Q: A tyrosine sits on the strands of this site, with a lysine on either side of it in the sequence. The target is nicotinic acid mononucleotide adenyltransferase from a Flavobacteriaceae bacterium, possibly just one domain, and the binder is a 69-residue helical minibinder.

Target: MKAFFSIVIALFVLTGFAQKQRVDYEKVNKTVKATYYYQDNATIEKVGFFNAKGDIDGTWTSYDLEGKITVIANYKNGKKDGVWQYYKPTVINIVTYKNNKIIAVHKKEVAL

Starting binder: DSEVLDLLSEISEEKFLAFLDVVNEATDENREEAIAEIEELLGEVARDNPEFSASDLASIGAFFISQMN

How do they meet?

A: The binder's second helix lies across that tyrosine, target Y86, and neighbouring strands, while its first helix meets target I102 and I103. Nothing here is measured in a lab: the structures are computed, and each effect is judged from the predicted interface. Every round is compared with the parent sequence, the best design so far.

Q: What does L5->M/N24->Q do to the binder?

A: The predicted effect is negative. In helix 1, M5 keeps leucine's contacts with target I102 and I103 and adds A104 and V105. In helix 2, the longer Q24 still touches target V91 and reaches K88, but loses the hydrogen bond to N93. That loss may be the cost, though neither mutation is tested alone.

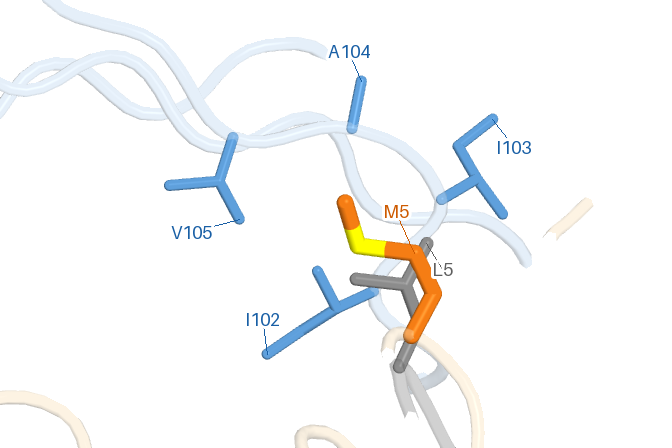
L5->M beside target I102, I103, A104 and V105, with the old side chain gray, the new one orange and target residues blue. Each close-up shows one of several predicted models, with close polar atoms joined by dashes; the discussion ignores those that don't recur across predictions.

Q: And L5->I/E10->G/L20->M?

A: Strongly negative, with no reliable placement predicted for the binder. L5 rests against target I102 and I103, L20 against N93 and V105, and E10 has no steady partner. Reshaping both leucines may spoil the fit, and glycine may loosen helix 1.

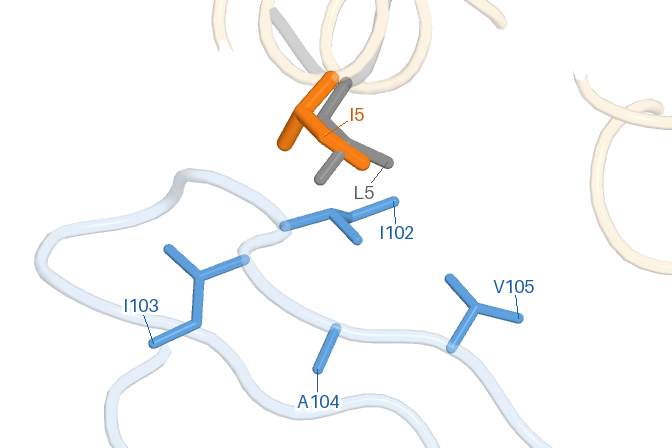
L5->I near target I102, I103, A104 and V105.

Q: What about D48->E/N49->H?

A: This pair has a positive predicted effect and enters the parent sequence. Neither position, in helix 3 and the following loop, holds a steady target contact before or after, so contacts do not explain the gain.

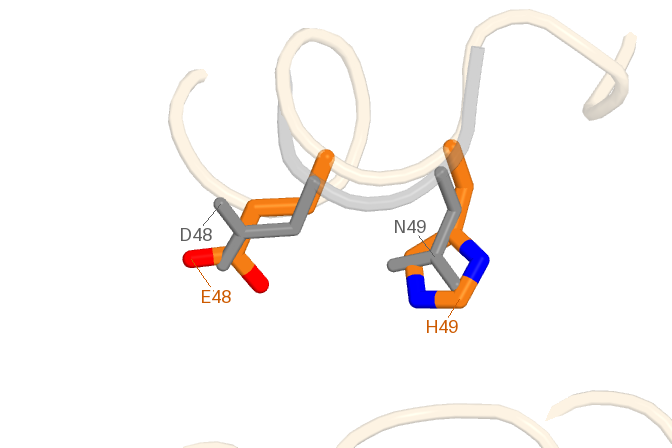
D48->E/N49->H, with no target residue close enough to draw.

Q: How does F16->L/Q67->R fare?

A: The predicted effect is positive, and both are carried forward. F16 in helix 2 sits against target V95, I102 and V105, whereas the smaller leucine only brushes V95, Y97 and I102. R67 in helix 4 grazes V105, as glutamine does, and binder E13 loses its salt bridge to target K80. The contacts offer no clear reason for the improvement.

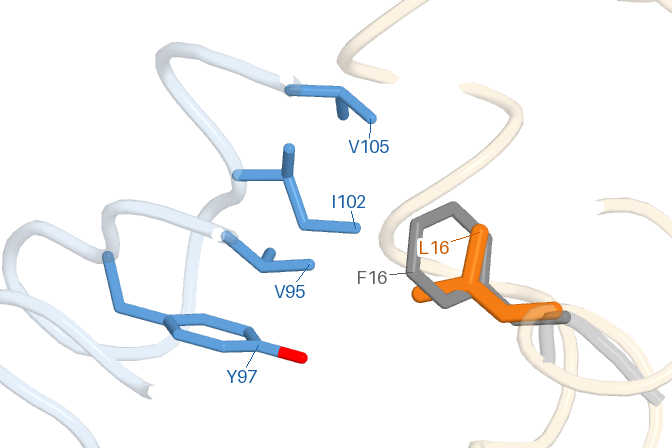
F16->L beside target V95, Y97, I102 and V105.

Q: What comes of S9->W/D21->Q/N24->I?

A: A large negative effect, and no dependable docking prediction. In the parent sequence, S9 touches target K101 and hydrogen-bonds to the I102 backbone, D21 forms a salt bridge with K88, and N24 hydrogen-bonds to N93. Tryptophan may crowd the strand, glutamine lacks the charge, and isoleucine's side chain cannot hydrogen-bond.

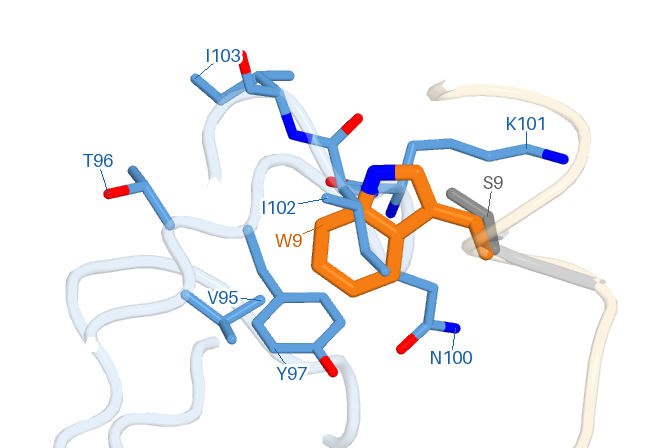
S9->W, laid onto the parent sequence's pose, near target N100, K101, I102 and I103.

Q: And L8->I/R67->S?

A: Here the prediction is negative. Position 8 in helix 1 skims target I102 either way, while the short S67 loses arginine's light contact with V105. Reach may matter there, although the β-branched isoleucine could also suit its helix less well.

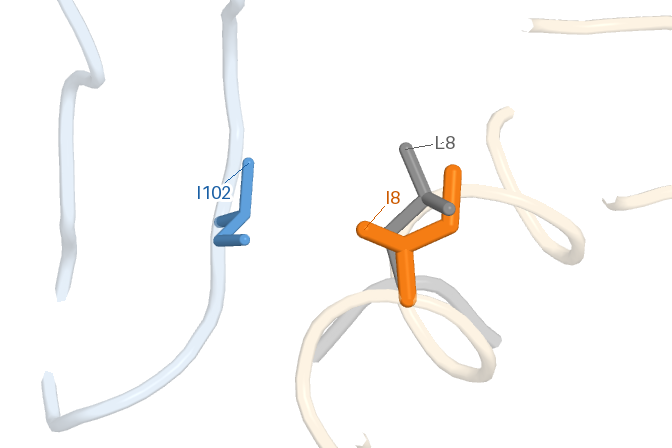
L8->I beside target I102.

Q: What happens with L8->F/E10->R/E13->R?

A: The predicted effect is strongly negative, and the binder sits differently, with none of these positions in steady contact. In the current parent sequence, L8 brushes target I102, E10 forms a salt bridge with K101, and E13 leans on Y86 and hydrogen-bonds to it. Swapping acids for arginines near target lysines plausibly brings repulsion.

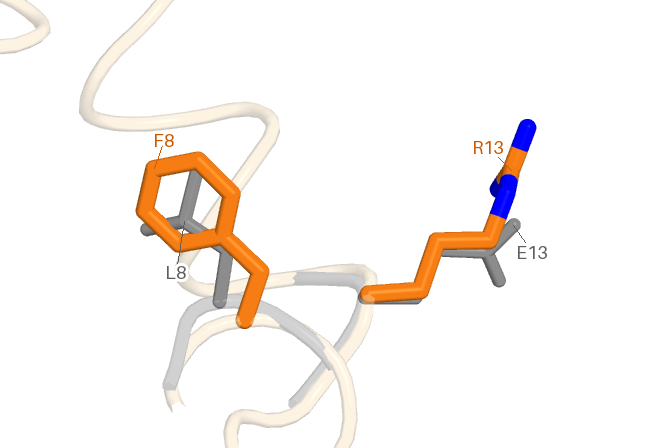
E13->R and L8->F, with the old binder laid onto the new pose and no target residue close enough to draw.

Q: How about L17->P/D21->E?

A: Its predicted effect is large and negative, leaving the binder's position uncertain. L17 normally lies against target Y86, and D21 pairs with K88. Glutamate keeps the charge, so the likelier cause is proline, which breaks backbone hydrogen bonding within helix 2.

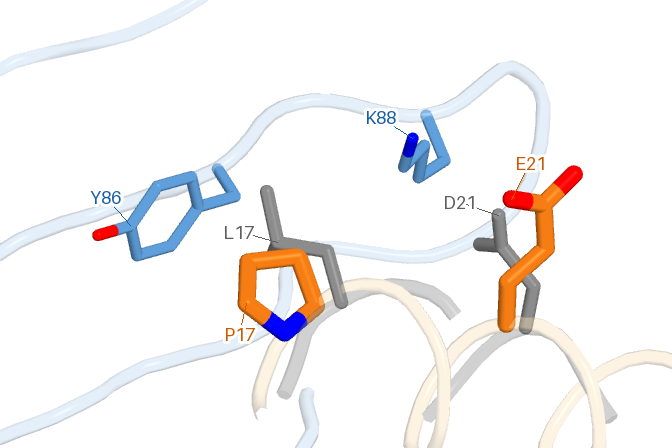
L17->P/D21->E beside target Y86 and K88.

Q: And L17->F/D21->L/N24->E?

A: The result is strongly negative, with no trustworthy complex predicted. Phenylalanine may be too bulky against target Y86, leucine cannot form a salt bridge with K88, and glutamate may be too long to replace asparagine beside V91 and N93. Their shares cannot be separated.

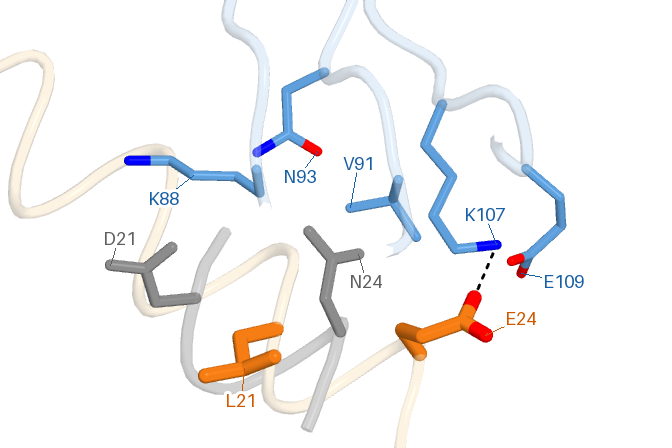
N24->E and D21->L near target K88, V91 and N93.

Q: What does E10->V/E13->G/L16->Y give?

A: A strongly negative prediction, without a settled binding position. The mutations remove the acid that pairs with target K101 and the side chain that hydrogen-bonds to Y86. Tyrosine also brings a polar hydroxyl toward the largely hydrophobic V95, Y97 and I102 patch. Size alone seems a weak explanation there, since the starting phenylalanine is accommodated.

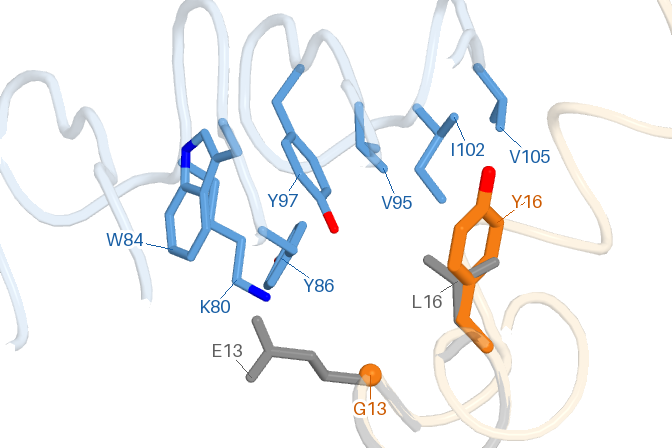
E13->G and L16->Y, laid onto the parent sequence's pose, near target K80, Y86, V95, Y97 and I102.

Q: What about N24->D/E37->R?

A: The predicted effect is neutral, so the parent sequence stays. Aspartate, nearly asparagine's shape, keeps the contact with target V91 and the hydrogen bond to N93. Position 37 in helix 3 has no steady partner either way. Binder E13 regains its salt bridge to target K80, without evident benefit.

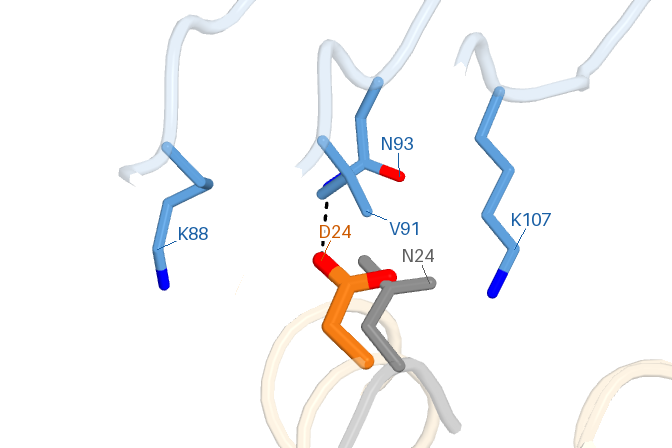
N24->D near target K88, V91, N93 and K107.

Q: And N24->D/E40->D?

A: Neutral too, and not carried forward. D24 again preserves the contacts with target V91 and N93, and binder E13 again reaches K80. Shortening the acid at position 40 in helix 3 neither makes nor breaks a steady target contact.

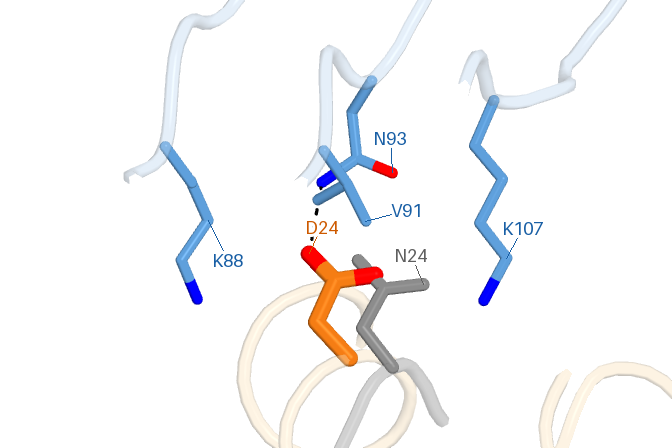
N24->D with target K88, V91, N93 and K107 around it.

Q: How does N24->D/A34->S/E39->R turn out?

A: The predicted effect is positive, and all three join the parent sequence. D24 keeps target V91 and N93 and now adds a salt bridge to K88, while binder E13 recovers K80. Positions 34 and 39 in helix 3 have no steady target contacts. The new bridge may help, but N24->D is neutral with other partners, so it cannot take sole credit.

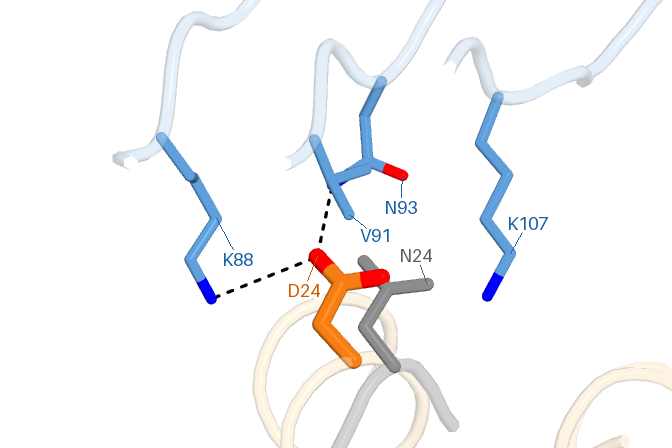
N24->D alongside target K88, V91, N93 and K107.

Q: What follows from L8->M/E13->H?

A: A large negative predicted effect. M8 grazes target V105 as well as I102. H13 keeps the contact and hydrogen bond with Y86 and also meets W84, but loses the salt bridge to K80. Negative charge may matter here, although round 4 improves while losing that same bridge, so the bridge alone is an incomplete explanation.

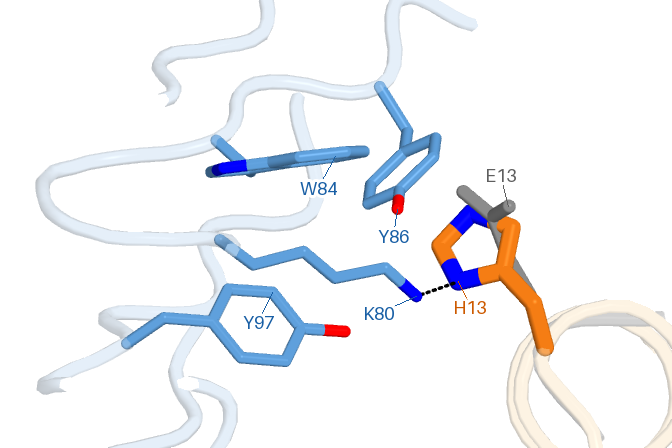
E13->H among target K80, W84, Y86 and Y97.

Q: And L16->A/D21->P/E25->A?

A: The prediction is strongly negative and yields no reliable arrangement. Alanine shortens the side chain that brushes target V95, Y97 and I102, while E25 has no steady contact to lose. Proline is a plausible cause, since it removes D21's charge beside K88 and may distort helix 2.

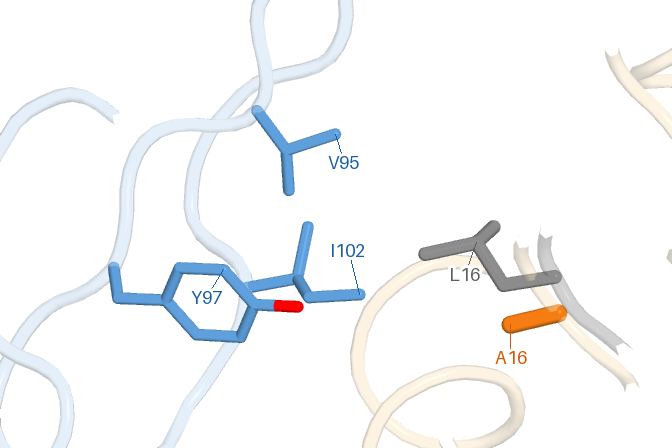
L16->A, laid onto the parent sequence's pose, near target V95, Y97 and I102.

Q: What about S9->P/L17->F?

A: The predicted effect is strongly negative, with the binder's placement unresolved. Proline lacks the hydroxyl with which S9 can hydrogen-bond to the target's I102 backbone, and may strain helix 1. Phenylalanine replaces the leucine against Y86, as in round 9, but is never tested alone.

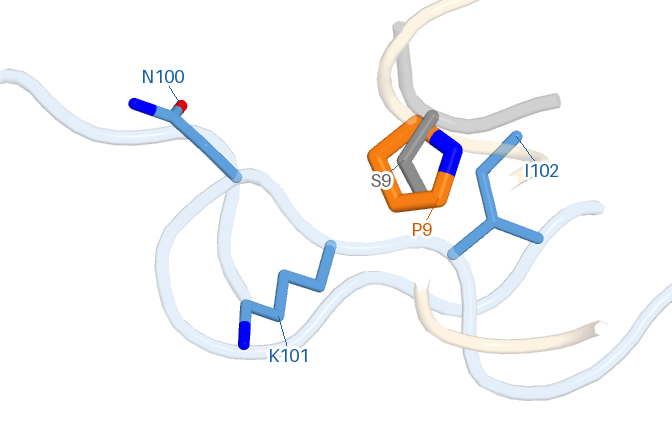
S9->P beside target N100, K101 and I102.

Q: Which design is best overall?

A: The one from round 13, carrying F16->L/N24->D/A34->S/E39->R/D48->E/N49->H/Q67->R. It is predicted to be far better than the start, with a confidently modelled interface.

Final binder: DSEVLDLLSEISEEKLLAFLDVVDEATDENREESIAEIRELLGEVAREHPEFSASDLASIGAFFISRMN

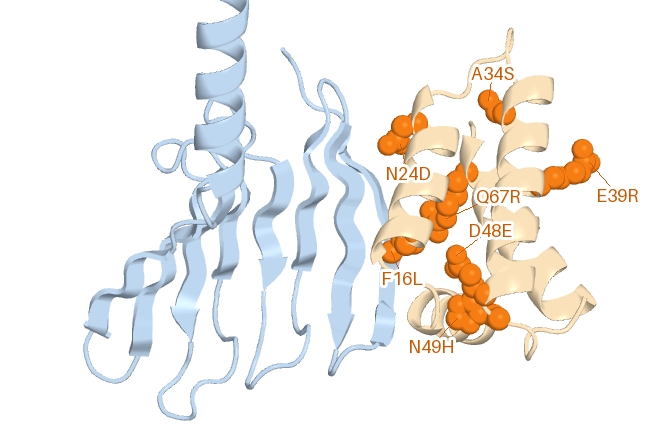
The whole final complex, with the target pale blue, the binder pale orange and the side chains that differ from the start as orange spheres.

Q: What does this target want from a binder?

A: The predictions favor an intact helix 2 presenting acids to the target's lysines: E13 to K80, and D21 and D24 to K88. E13 also hydrogen-bonds to target Y86, with L17 lying against the ring. Position 24 suits a short polar side chain, aspartate or asparagine, that touches target V91 and hydrogen-bonds to N93, beside binder L20.

On the other side of the site, they favor hydrophobic L5 against target I102 and I103, and a small hydrogen-bond donor, S9, at the I102 backbone. Binder F63 covers target V105, and the long R67 hydrogen-bonds to its backbone in the final model. Leucine is enough at position 16.

They disfavor prolines or glycines in the contacting helices, extra bulk at 9 or 17, longer side chains at 24, and loss of the acid at 13 or 21. Each warning comes from combined mutations, so it is less certain for any single position.